Substitutions in an antibody Fv modelled against a DUF4912 protein

The target was a DUF4912 domain-containing protein from Bacteroidota.

Target sequence: MGSTGTVIEPVKVKPAIDLDTLVALNPALANDSYVYVHCNFRNRWRGMLIRIWSTTYLIDQATGAKSRLVHAENITLAPVWTMVPDKRDYSFLLIFEALPQSCKVFELLEDIPQAGGFHVGAILRNPSDVYHVDLT

Starting Fv, numbered sequentially along each chain (H: heavy, L: light; unprefixed residues are the target's): VH: QVQLKESGPGLVAPSQSLSITCTVSGFSLTSHTVNWVRQPPGKGLEWLGMIDRRGSTSYNSALKSRLSISKDNSKSQVFLKMNSLHTDDTARYYCARLDQYIIEYWGQGTTLTVSS VL: DIQMTQSPASLSASVGETVTITCRASGNIDVFLAWYQQKQGKSPQLLVYYADNLFDGVPSRFSGSGSGTQYSLKINSLQPEDFGSYYCQHSYDTPYTFGGGTKLEIK

Computed backbone of the complex, before any changes:
Amino acid sequence: MGSTGTVIEPVKVKPAIDLDTLVALNPALANDSYVYVHCNFRNRWRGMLIRIWSTTYLIDQATGAKSRLVHAENITLAPVWTMVPDKRDYSFLLIFEALPQSCKVFELLEDIPQAGGFHVGAILRNPSDVYHVDLT
Amino acid sequence: QVQLKESGPGLVAPSQSLSITCTVSGFSLTSHTVNWVRQPPGKGLEWLGMIDRRGSTSYNSALKSRLSISKDNSKSQVFLKMNSLHTDDTARYYCARLDQYIIEYWGQGTTLTVSS
Amino acid sequence: DIQMTQSPASLSASVGETVTITCRASGNIDVFLAWYQQKQGKSPQLLVYYADNLFDGVPSRFSGSGSGTQYSLKINSLQPEDFGSYYCQHSYDTPYTFGGGTKLEIK
């Protein structure tokens, strides 16, 4: 599902998600080195279907290093589809392995065998590693 | 207002090359994919190819060896190039915007005639 | 590549009749199928998207259905302005192929 996203103002703190819930979903999330990307999918259509492929990465623009997707909240992994409410935005969360310490600018790329994977370019590294992006 | 407008040479001799420009307004080429579609006189629609927001292209398999699609984001232009023209390439050529797997906006099309 | 087989190629019907046009995909396209209407000398216009969603402004006498490989467009109570050509197209994976079209003529 293809879209160009933009970075909404960075948030300085980790998401207000219950820690016990995060650990239950993925025990590796207790490690605060993860990168959190809150996605707002902008939807103008009825019957819209989205999903996320496990081949979704953060990519350090300087080195090409890939940080792997470790968890997806409120969105299904391919091949299963998530139905988006008709003509309404839809929020989901992607959690990735740490970015390299030297990373200053990175991108989000969903690498899929079809056209139109999600992509957000030129995301500036912030101190919290919590990001909000719009996807279209 | 989202708009797409094709412009091309109108008449071209066989064996030569076609270049058609799609000029877009009301959206950025970095946010949407543009498709090319043609229609020979009295016949159906044939998908030719596309260029996505990142500049990646896909082509009609039967025409791939003769087609090239490129764009200039700063000029809001998408280019269709086709080599080794034959009379069978006579058609109306459209560019169209793809949004989340749906083509909603079409240009008016431009006619190409391939004739000596 | 996924091919779309559209039938019939041409169709004549009277005002007030109900007609159905079908498209079959050579492989699964989930629900990524659109229907277009094209009037003589004009660009195609979207009627139905994601198999069964009516585009804004399209009369409710049009309806789409189907999933997987089998899809239909139905026009209830045919009106004089409905004559023209109709095309299906999938957008599951490139190439985004069209059906061969259906020319609808009003008797």

All structures and effects described here are model predictions, untested by experiment.

The first mutant combined H:D99R, H:Q100G, L:F32V and L:Y92F. In CDR-H3, H:Asp99 had formed a salt bridge with Arg44, while H:Gln100 lay against Phe41, Trp45, Met48 and Thr136. L:Phe32 had touched Leu49 and Trp81, and the L:Tyr92 backbone had hydrogen-bonded to Gln114. The predicted effect was strongly negative, and the Fv could not be placed reliably. Reversing the charge beside Arg44 and removing the glutamine side chain were both plausible causes.

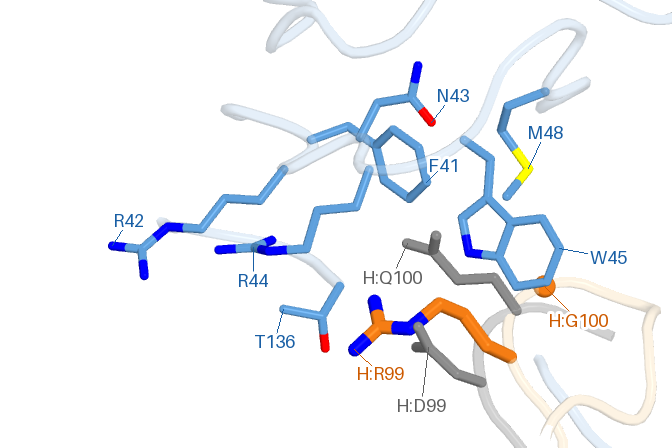
H:Q100G and H:D99R near Phe41, Arg44, Trp45 and Met48, with old side chains gray, new ones orange and target residues blue. Each close-up shows one of several predicted models, with close polar atoms joined by dashes; some don't hold up in repeat predictions, and the text doesn't count them.

Next, H:D99F, H:Q100L, H:I102L and L:Y92R were applied to the starting design. All three heavy-chain residues had contacted Trp45, the aspartate and glutamine through hydrogen bonds as well as packing, and L:Tyr92 had met Gln114. This mutant came out far behind in the prediction, without a dependable binding geometry. Hydrophobic side chains can cover a tryptophan but cannot replace salt bridges or hydrogen bonds, which may have mattered here.

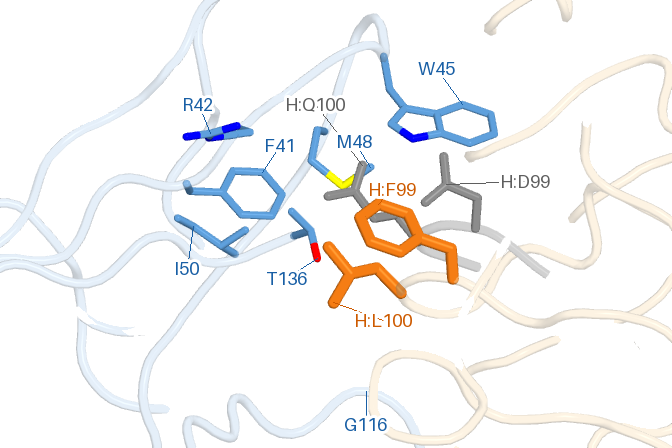
H:Q100L and H:D99F beside Phe41, Trp45, Met48 and Thr136.

Another mutant carried H:I102V, L:V31G, L:D56N and L:Y96F. H:Ile102 had rested on Trp45, L:Asp56 had paired with Lys87, and L:Val31 and L:Tyr96 had only grazed Leu49 and Ala115, respectively. It underperformed badly in silico, and its placement was uncertain. Thinner packing against Trp45 or a more flexible CDR-L1 could have contributed, but no single cause was isolated.

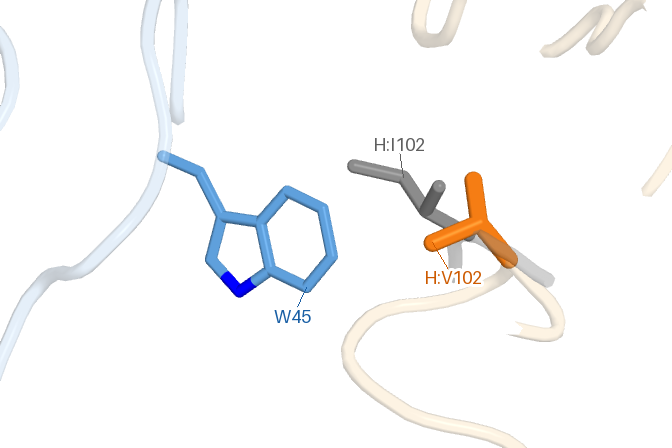
H:I102V next to Trp45.

H:T33G, H:S56V, L:D30H and L:T94Q were then tried together. Neither heavy-chain residue had a steady target contact; L:Asp30 had hydrogen-bonded to Trp81, and L:Thr94 had brushed Ala115. The set was predicted to stabilize the complex and became the running best. L:Gln94 reached Gln114 and Ala115, hydrogen-bonding to the latter's backbone, while H:Val56 and H:Asp52 also closed around Ala115. H:Asp52 and H:Arg53 gained bonds to the backbones of Gly116 and Thr136, respectively. A closer grip on the Ala115 loop probably outweighed the loss of the Trp81 bond and of earlier CDR-L3 contacts with Gln114.

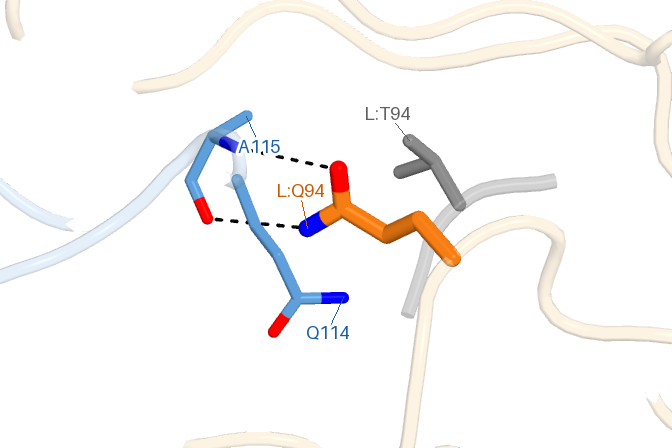
L:T94Q beside Gln114 and Ala115.

On this background, L:Q94D alone replaced the CDR-L3 glutamine that lay along Gln114 and Ala115. It was expected to reduce affinity sharply. Aspartate hardly reached either residue, and the hydrogen bond disappeared. The position appeared to need glutamine's length and neutral amide, which can both donate and accept hydrogen bonds.

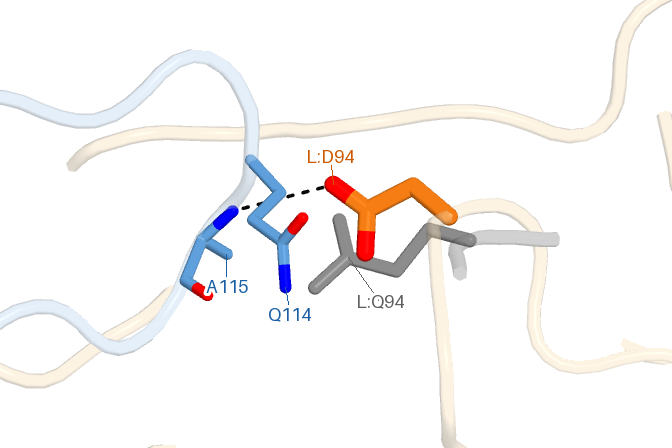
L:Q94D beside Gln114 and Ala115.

H:D99E lengthened the acid that paired with Arg44 and touched Trp45. The predicted effect was essentially neutral, so the running best was retained. Glutamate kept both interactions and added packing against Arg44, suggesting that charge mattered more than exact length.

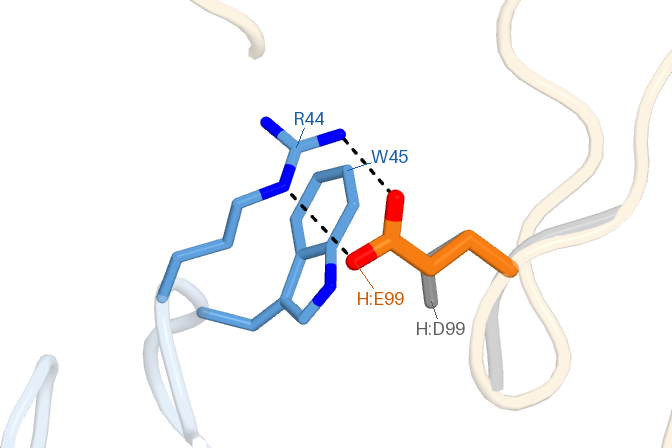
H:D99E with Arg44 and Trp45.

H:R53F and H:Q100Y introduced aromatic rings. H:Arg53 had bonded to the Thr136 backbone, and H:Gln100 had sat among Phe41, Trp45 and Met48, hydrogen-bonding to Trp45 and the Arg42 backbone. The pair was predicted to destabilize the complex severely, and no trustworthy arrangement emerged. Phenylalanine's side chain cannot hydrogen-bond, and tyrosine may have fitted the glutamine's niche poorly.

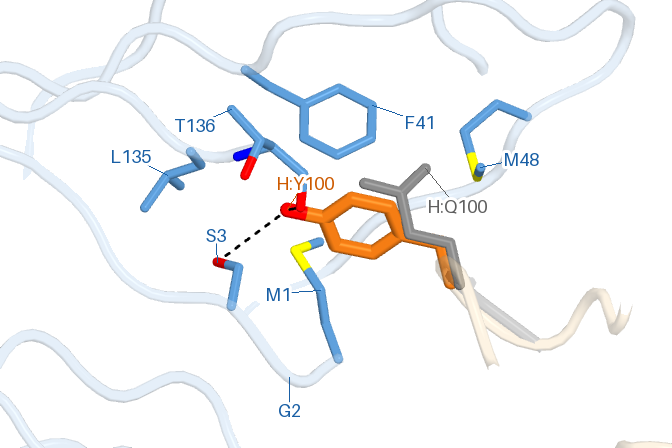
H:Q100Y near Phe41, Met48 and Thr136.

H:R53K changed only the CDR-H2 arginine bonded to the backbone of Thr136. It outperformed the running best in silico and replaced it. Lysine preserved that bond and added one to the threonine side chain. Its compact charged tip may have suited this last residue of the target sequence better than arginine's broad guanidinium group.

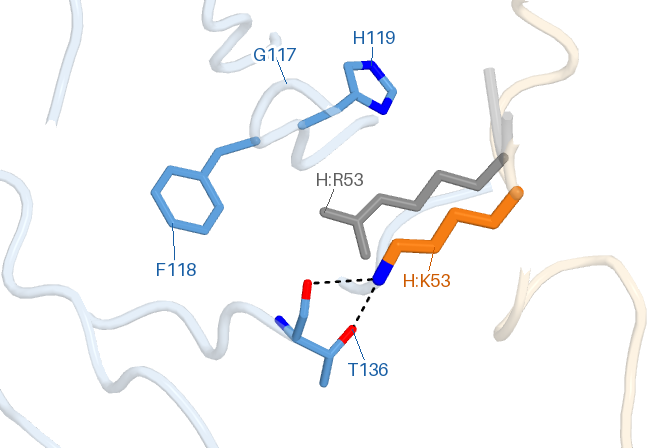
H:R53K near His119 and Thr136.

L:Y49F was then paired with L:Y92G. The framework residue L:Tyr49 had lain against Trp45 and Arg46 and bonded to the Arg46 backbone, while L:Tyr92 by now rested on Trp81. The predicted effect was strongly negative. L:Phe49 retained only Trp45, L:Gly92 just skimmed Gln114, and the Fv shifted, losing the H:Lys53 bond to the Thr136 backbone. The missing L:Tyr49 hydroxyl was a likely contributor, although glycine could also have loosened CDR-L3.

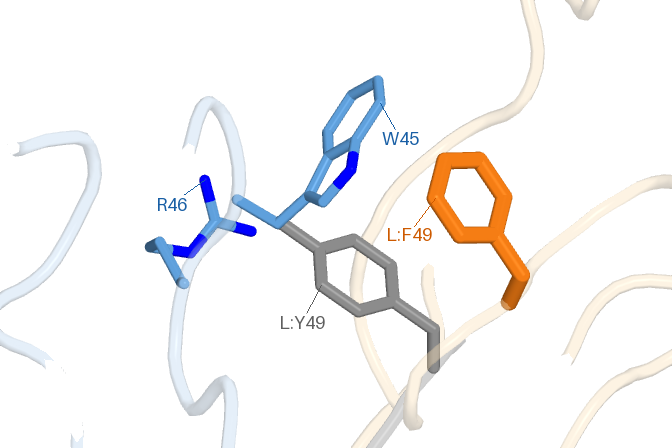
L:Y49F beside Trp45 and Arg46.

H:V56S and L:Q94D altered two residues that contacted Ala115, the glutamine also bonding to Gln114. This mutant fell far behind the running best in the prediction. Serine made only a glancing contact with Ala115, and aspartate touched Gln114 without the hydrogen bonds. Because L:Q94D had already fared poorly alone, the valine's own worth remained unclear.

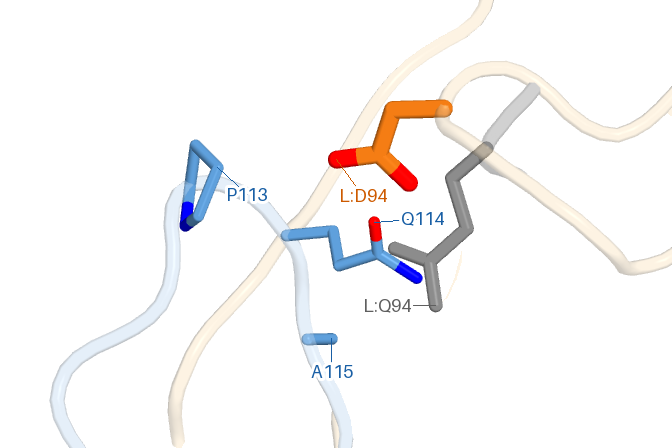
L:Q94D near Pro113, Gln114 and Ala115.

L:D56L replaced a CDR-L2 aspartate that, in the running best, only grazed Lys87. Predicted affinity was about unchanged, and the substitution was not kept. Leucine found no steady partner, implying that this peripheral position contributed little.

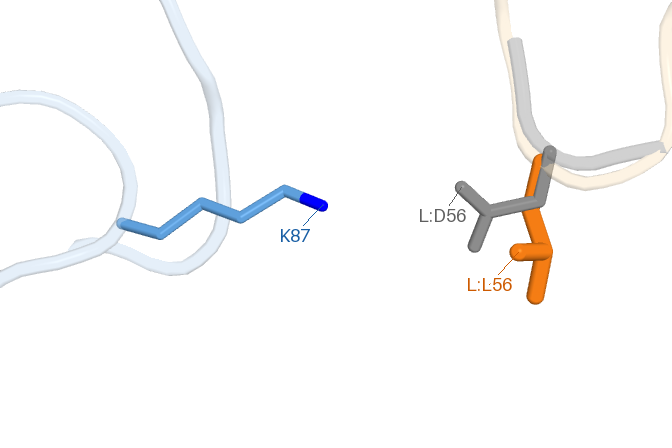
L:D56L near Lys87.

L:N53E came with L:Q94Y. L:Asn53 had hydrogen-bonded to both the backbone and side chain of Arg46, and L:Gln94 to Gln114 and Ala115. The mutant underperformed by a wide margin in silico. Both new residues kept the packing but lost the hydrogen bonds, a likely cost. Glutamate also formed no salt bridge with Arg46 and instead sat near the like-charged Asp86.

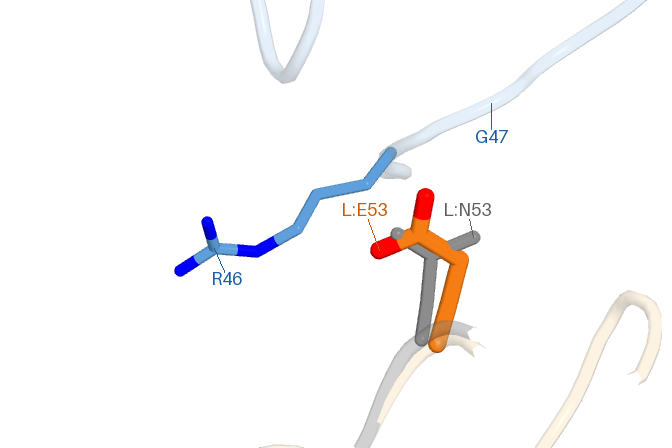
L:N53E beside Arg46 and Gly47.

H:Y101R and L:Y92I replaced tyrosines that lay against Met48 and Trp81, respectively. Together they were expected to enhance affinity, and the mutant became the running best. H:Asp99 regained a hydrogen bond to Trp45, and L:Asp93 again contacted Gln114. Yet H:Arg101 sat near the like-charged Arg51, and L:Ile92 touched Trp81 and Gln114 only lightly, so the new side chains' own contacts did not explain the gain.

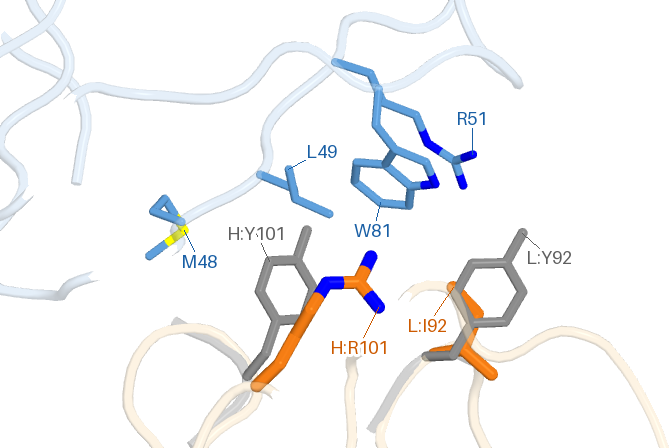
H:Y101R and L:Y92I near Met48, Leu49, Arg51 and Trp81.

H:S31I, L:F32Y, L:Y49N and L:Y50W followed. H:Ser31 had no steady partner, L:Phe32 had contacted Leu49 and Trp81, L:Tyr49 had held Trp45 and Arg46, and L:Tyr50 had covered Gly47 and Met48. The combination was predicted to destabilize the complex greatly. L:Tyr32 and L:Trp50 gained bonds to the backbones of Leu49 and Arg46, respectively, but L:Tyr32 left Trp81, L:Asn49 left Arg46, and H:Lys53 lost its bonds to Thr136. The new interactions apparently could not make up for these losses.

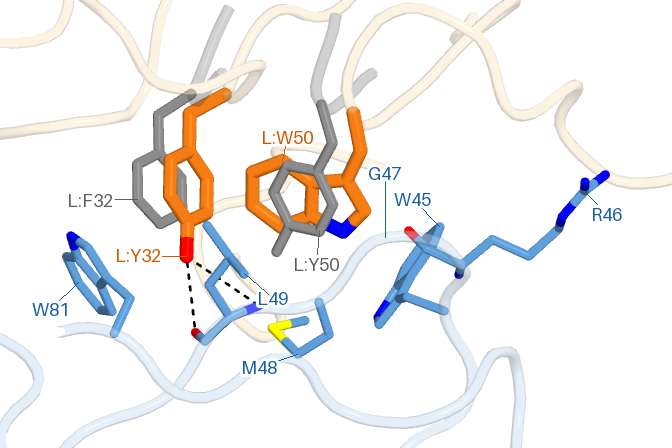
L:Y50W and L:F32Y near Arg46, Gly47, Met48, Leu49 and Trp81.

The best design overall therefore carried H:T33G, H:R53K, H:S56V, H:Y101R, L:D30H, L:Y92I and L:T94Q. It came out far ahead of the start in the prediction, with a confidently modelled interface.

Final sequence: VH: QVQLKESGPGLVAPSQSLSITCTVSGFSLTSHGVNWVRQPPGKGLEWLGMIDKRGVTSYNSALKSRLSISKDNSKSQVFLKMNSLHTDDTARYYCARLDQRIIEYWGQGTTLTVSS VL: DIQMTQSPASLSASVGETVTITCRASGNIHVFLAWYQQKQGKSPQLLVYYADNLFDGVPSRFSGSGSGTQYSLKINSLQPEDFGSYYCQHSIDQPYTFGGGTKLEIK

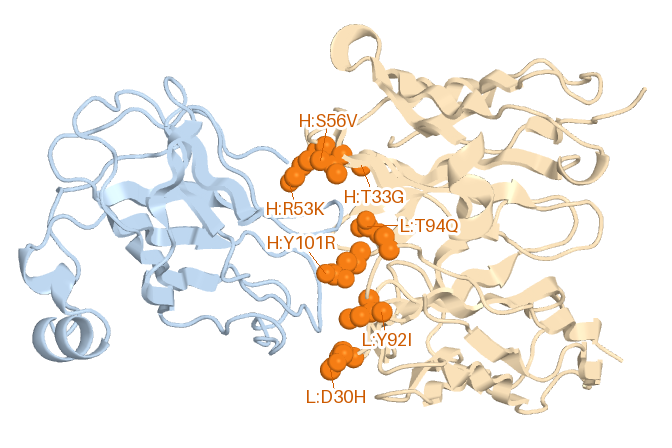
The final complex, with the target pale blue, the binder pale orange and side chains that differ from the start as orange spheres.

Against this target, the predictions favored covering the loop from Arg44 to Leu49 with both packing and polar contacts. That meant an acid at H:99 for Arg44, supported by H:Glu104; glutamine at H:100 among Phe41, Trp45 and Met48; and H:Ile102 and L:Phe55 against Trp45. L:Tyr49 and L:Asn53 supplied hydrogen bonds to Arg46, while the rings of L:Tyr50 and L:Phe32 covered the stretch from Gly47 to Leu49, and Trp81. Several of these preferences rested only on modelled contacts or combined substitutions.

Single substitutions gave firmer support to glutamine at L:94, bonding to the Gln114–Ala115 loop alongside H:Asp52 and H:Val56, and to lysine at H:53, bonding to Thr136. The predictions disfavored aspartate at L:94, and also mutants that removed the acid at H:99, replaced H:Gln100 or L:Tyr49, or traded a hydrogen-bonding amide for packing alone.